Side-chain substitutions in a minibinder against a mannose-specific EIIAB component

The target was the PTS system mannose-specific EIIAB component from Eubacteriales.

Target sequence: MVGLLITGHGHFATGLGSSLKLITGNTENIAYVDFEADHSTDTLTENLNKAFDGLKGCDGVLVLSDLAGGSPFKCAVECKFAREDQAIEVIAGSNLPMLIEGSMMMGAFDSPLDMAESLIPTGKDYIIRFELAAHEDDTEEDGI

Starting minibinder sequence: SKKEKENRLKKAHRNLAAILKKNAKKNRGYVLMKEAQKDFKKKAKNDDDPDLLNELGDEIVKKFPLDGKYGKFEFLKFLSELKQKKKAQ

Backbone model:
Amino acid sequence: MVGLLITGHGHFATGLGSSLKLITGNTENIAYVDFEADHSTDTLTENLNKAFDGLKGCDGVLVLSDLAGGSPFKCAVECKFAREDQAIEVIAGSNLPMLIEGSMMMGAFDSPLDMAESLIPTGKDYIIRFELAAHEDDTEEDGI
Amino acid sequence: SKKEKENRLKKAHRNLAAILKKNAKKNRGYVLMKEAQKDFKKKAKNDDDPDLLNELGDEIVKKFPLDGKYGKFEFLKFLSELKQKKKAQ
């Protein structure tokens, strides 16, 4: 099982988490770390390490961060290298489809790298622009 | 062994999920069950564990009518639940 850690600026993590809970009800082995306006990078790193500790029951952890080069991304990468006893992979540019699929596929992976390679195409493929003539096979109607 | 059973279930889960993802990508986010069923059967013929893949594929088809269109996440949720049920048996 690969655990999920969502982190980003402001309420990126808990905002996505509220949507995941509404849509799926999934809460197990998923941690959220917000980087809020009054947080230092030391506070962020401390909160990330607490989240990683809470996920030590998993075979590894996949981090879904908001922005490449942002402090959540950089701090998560630093935690990865400091935590030699834990398999960790870090994604940036994360979105809700990646989190939803990740929460449903956690039990199918033992490697966070393999899970990352599975989720990255999902994140890209679900970014679409509405087109009236898009082969009449447009986006889902069901609210997912 | 129990570990071998778990590994077979994880592999079958990934294989069926990959088929569902490919089908949804081809069909603008919807799974077309008639096409997906054909791909489940084709994968099972060439797999190391064809009976497990056929069993799981048949349960997906039973849950989701062949002429329906469904979002990928409904199938992935059901497949995860089904894997847990089979692990307990």

All structures and effects on binding described here were predicted computationally, and none was measured in a laboratory.

The first variant, A17W+K72Y, changed binder A17, which rested against target M105, and binder K72, which formed a salt bridge with target E101 and a hydrogen bond with target Y126. If made, these mutations would probably improve binding, and the variant became the running best. In a shifted pose, W17 spread over target E101, M105, A108 and F109, while Y72 hydrogen-bonded to E101 and lay against Y126. Broader aromatic coverage may have helped, although neither mutation was tested alone.

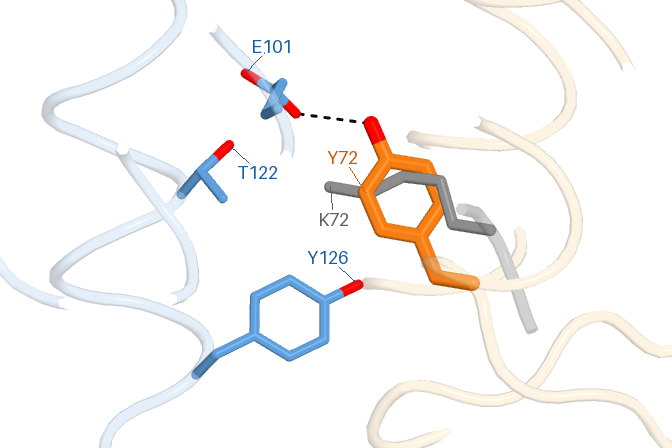
K72Y beside target E101, T122 and Y126, with the old side chain gray, the new one orange and target residues blue. Each close-up shows one of several predicted models, with close polar atoms joined by dashes; the text goes by what most predictions agree on, which may be fewer bonds.

R28H+F73D replaced a loop arginine paired with target E131 and a helix 4 phenylalanine lying on target P97, I100, T122 and Y126. Introducing them brought a steep decline in predicted binding. The binder could no longer be placed reliably, perhaps because a carboxylate suited this largely nonpolar patch poorly, though losing the arginine may also have mattered.

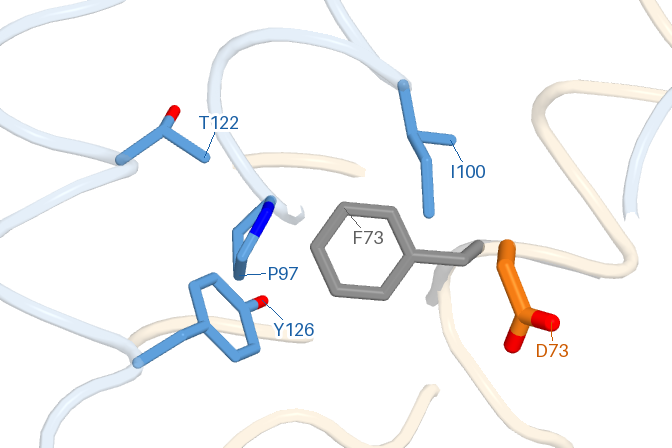
F73D laid onto the earlier design's pose, with target P97, I100, T122 and Y126.

R14K+F73A altered the same phenylalanine along with binder R14, which hydrogen-bonded to the backbone of target A108 and touched F109. Modeling suggested that the binder lost much of its affinity. No dependable pose emerged. Since lysine preserved the charge, removal of the ring seemed the likelier cause.

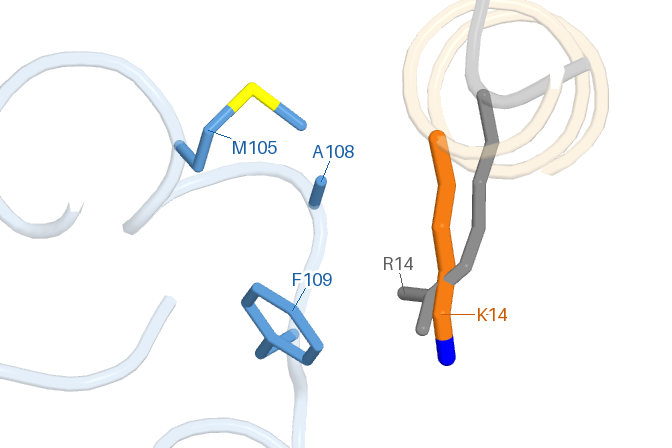
R14K beside target M105, A108 and F109.

L76Y+K77M changed neighbors on helix 4, where the leucine contacted target E101, M104 and M105 and the lysine contacted M104. What the pair did to predicted binding was weaken it severely. The modeled complex was too uncertain to show why, although the bulkier tyrosine may not have fitted.

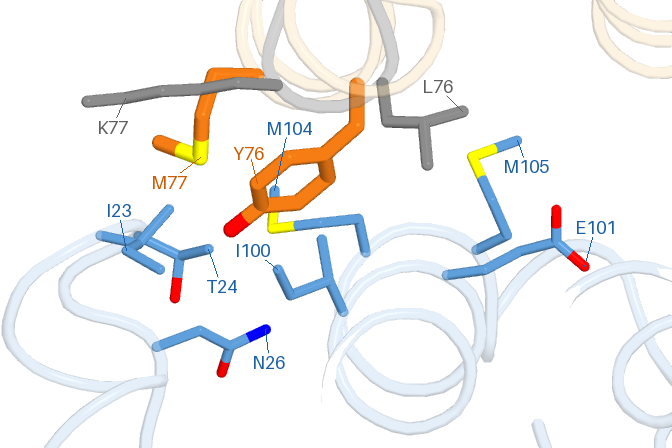
L76Y+K77M laid onto the earlier design's pose, with target residues including I23, E101, M104 and M105.

K83V replaced a helix 4 lysine that only grazed target G107 and A108. The computed affinity exceeded that of the running best, and the mutation was carried forward. V83 made no persistent contact, so the benefit was presumably indirect: binder R14 now reached target A108, and binder W17 reached target S118.

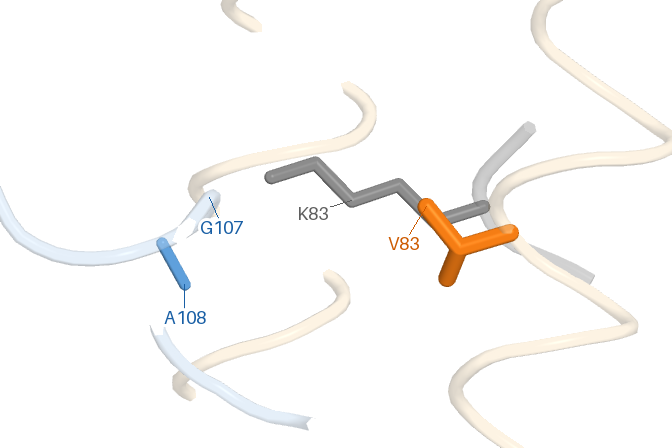
K83V beside target G107 and A108.

K21S+F73Y changed the ring lying on target P97, I100 and Y126, and a helix 1 lysine that paired with target E101 and hydrogen-bonded to S118 and T122. If both mutations were made, binding would probably be badly compromised. S21 scarcely reached target E101 and Y126, and Y73 retained only I100. Serine was probably too short for the polar network, and the added hydroxyl may have displaced the ring.

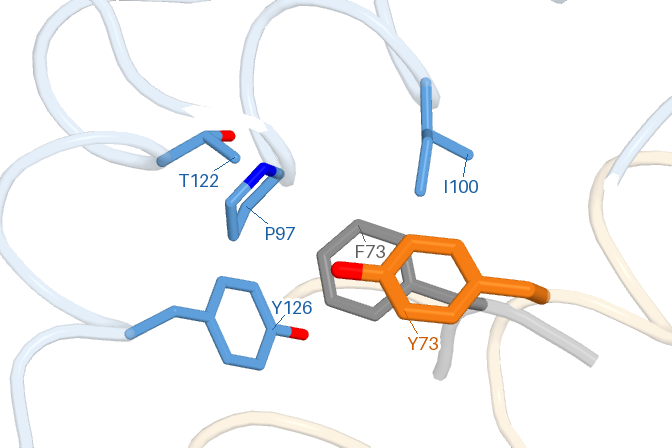
F73Y beside target P97, I100, T122 and Y126.

S80I replaced a helix 4 serine that sat against target M104. Introducing it produced a sharp drop in predicted binding. Although larger, isoleucine only brushed M104, suggesting that its β-branched shape fitted poorly there.

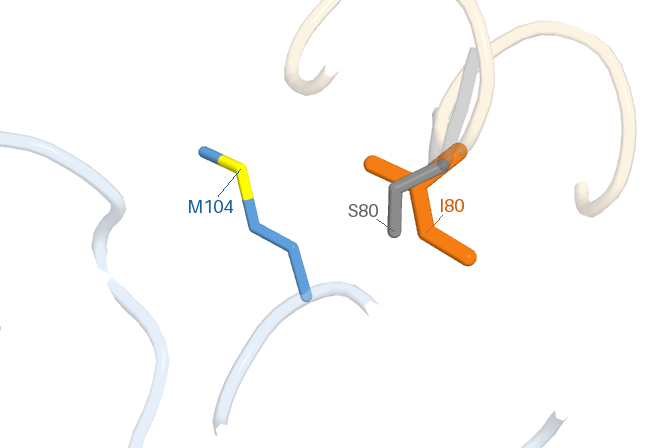
S80I beside target M104.

K21N+F73T again altered the lysine bridging target E101, S118 and T122 and the ring covering target P97, I100 and Y126. Modeling suggested that the binder lost affinity. The pose shifted, with N21 hydrogen-bonding to target E101, T122 and Y126 and T73 hardly reaching I100. Neutral hydrogen bonds apparently could not offset the combined loss of charge and aromatic packing.

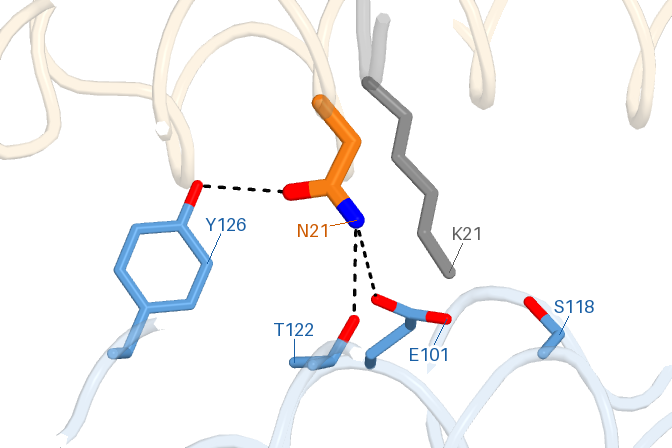
K21N beside target E101, S118, T122 and Y126.

R28G removed a loop side chain that, in the running best, leaned on target A134. Its effect was to leave predicted binding about as it was, and it was not retained. Glycine made no lasting contact, which suggested that the arginine contributed little.

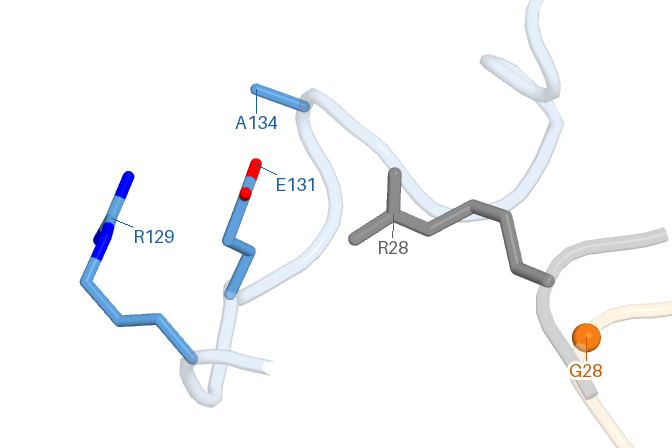
R28G beside target R129, E131 and A134.

K10L replaced a helix 1 lysine that touched target A108 and formed a salt bridge with D110. The predicted affinity trailed far behind that of the running best. Leucine merely skimmed target G107 and A108, and the missing charge pair was the likely cause.

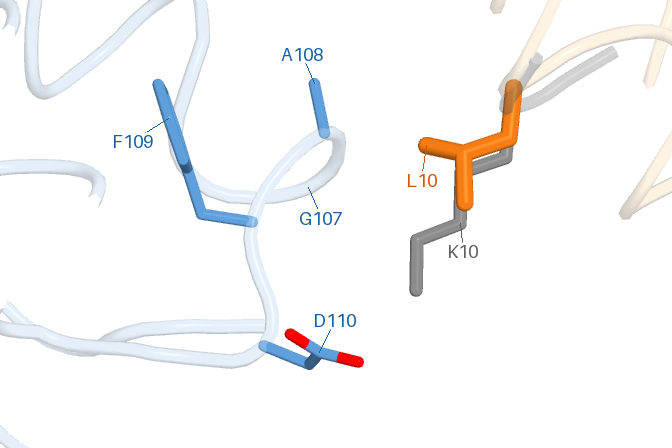
K10L beside target G107, A108, F109 and D110.

W17Y+S80F changed the tryptophan covering target E101, M105, F109 and S118, and the serine next to target M104. If made, these mutations would probably improve binding greatly, and both entered the running best. Y17 kept its packing against target E101 and M105 and added a hydrogen bond to E101, against which binder Y72 now also rested. F80 lay on target M104. A hydroxyl beside a carboxylate and a flat ring against methionine were both plausible gains, but their shares could not be separated.

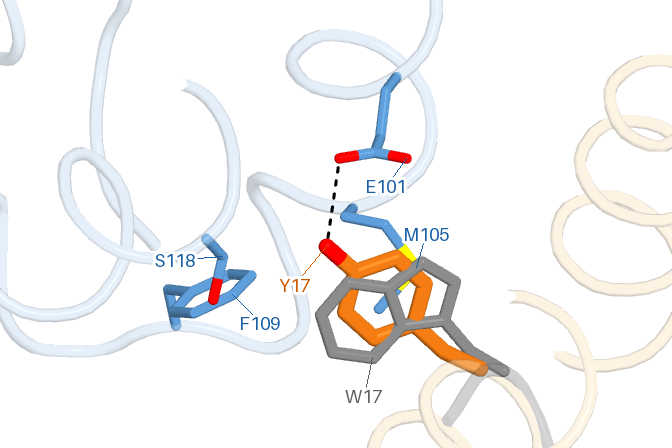
W17Y beside target E101, M105, F109 and S118.

R14Y replaced an arginine that now contacted target A108 and F109 and paired with D114. Introducing it gave no appreciable shift in predicted binding, and the running best stood. Y14 kept only the contact with target F109, while binder H13 gained a hydrogen bond to the backbone of target M104, possibly offsetting the loss.

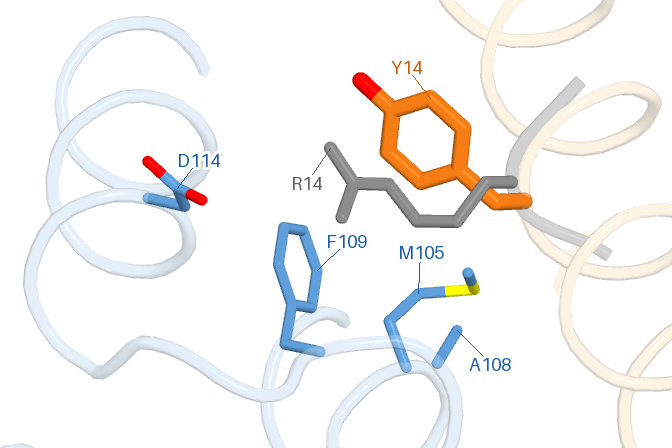
R14Y beside target M105, A108, F109 and D114.

H13V+K21A altered a helix 1 histidine resting on target M105 and A108, and the lysine linking target E101, S118 and T122. Modeling suggested a large loss of affinity. V13 barely reached the histidine's partners, and A21 held no stable contact. Both side chains were probably too short, although their effects were not isolated.

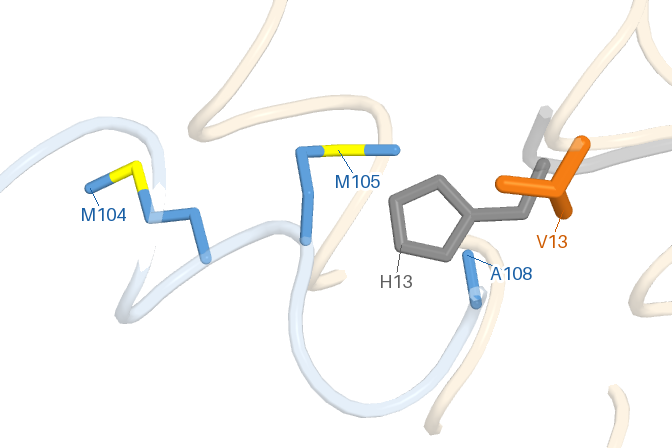
H13V beside target M104, M105 and A108.

K25L replaced a helix 1 lysine that formed a salt bridge with target D125. What it did to predicted binding was weaken it. Leucine lay against target D125 and Y126, but this packing apparently did not make up for the charge pair.

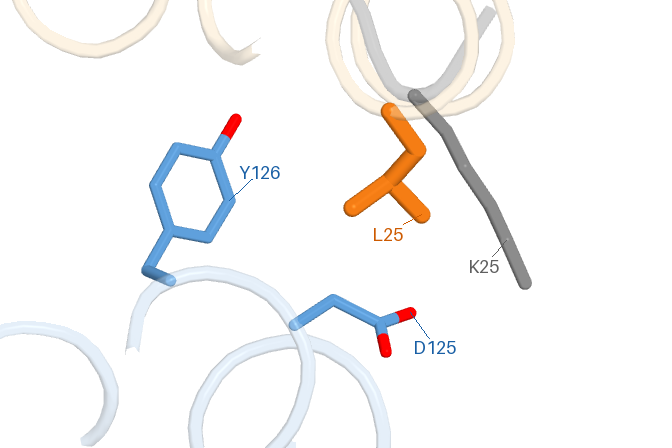
K25L beside target D125 and Y126.

Y17N+F73Y changed the tyrosine engaging target E101 and M105, and the phenylalanine on target P97, I100 and Y126. The computed affinity fell short of that of the running best. N17 touched only target M105, and Y73 only grazed I100. The shorter reach of asparagine and a hydroxyl on the nonpolar patch may both have contributed.

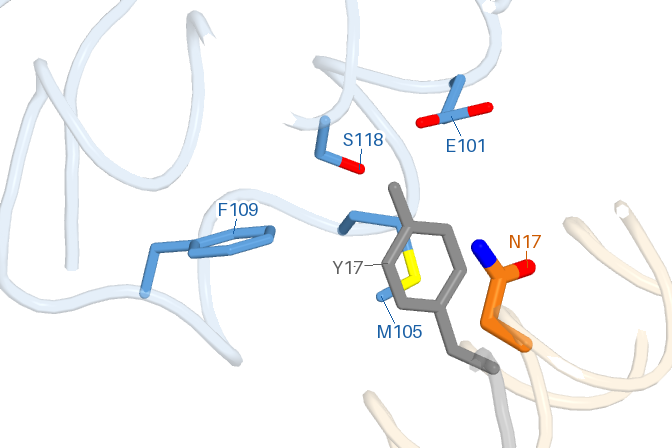
Y17N beside target E101, M105, F109 and S118.

A24F+L76W enlarged a helix 1 alanine at the edge of target Y126 and the leucine against target E101 and M104. If both were made, binding would probably be heavily compromised. F24 met Y126 and W76 kept M104, but the pose moved and binder F73 lost target P97. The added bulk may have pushed the binder out of position.

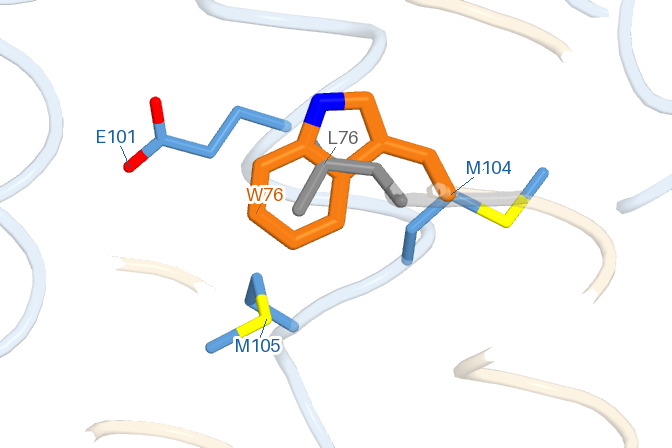
L76W beside target E101, M104 and M105.

R14V+F73I replaced the arginine contacting target A108, F109 and D114, and the ring on target P97, I100 and Y126. Introducing them caused a large decline in predicted binding. V14 retained only target A108, and I73 only I100. Hydrophobicity alone seemed insufficient at position 73, though the valine may have shared responsibility.

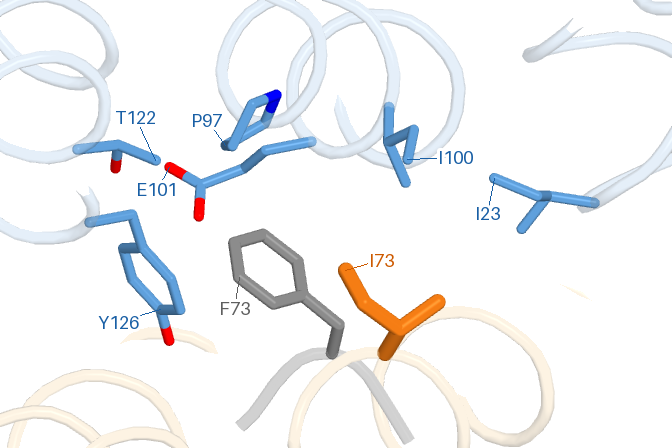
F73I beside target residues including P97, I100, T122 and Y126.

The best design overall was the one obtained with W17Y+S80F. It differed from the start by A17Y+K72Y+S80F+K83V and was predicted to bind far better, with a confidently modeled interface.

Final sequence: SKKEKENRLKKAHRNLYAILKKNAKKNRGYVLMKEAQKDFKKKAKNDDDPDLLNELGDEIVKKFPLDGKYGYFEFLKFLFELVQKKKAQ

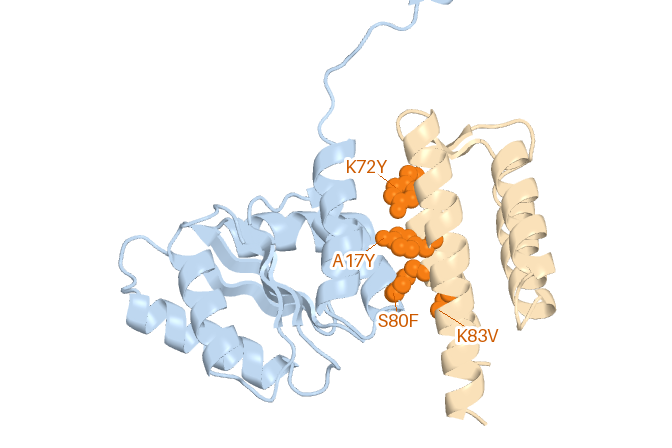
The final complex, with the target pale blue, the binder pale orange and side chains differing from the start as orange spheres.

The predictions favored a binder whose helices 1 and 4 surrounded target E101 with polar partners and covered the nonpolar surface nearby. Binder K21 supplied the charge and Y17 and Y72 the hydrogen bonds to E101. Phenylalanine at binder position 73 suited target P97, I100 and Y126, binder L76, K77 and F80 covered target M104, and binder H13 and Y17 covered M105. Lysines at binder positions 10 and 25 were preferred opposite target D110 and D125. Positions 14 and 28 each tolerated a substitution, and valine was favored over lysine at 83.

The predictions disfavored leucine at binder positions 10 and 25 and isoleucine at 80. Every variant that shortened K21, replaced F73 or put a large aromatic in place of L76 also fared worse, although that evidence came entirely from paired mutations.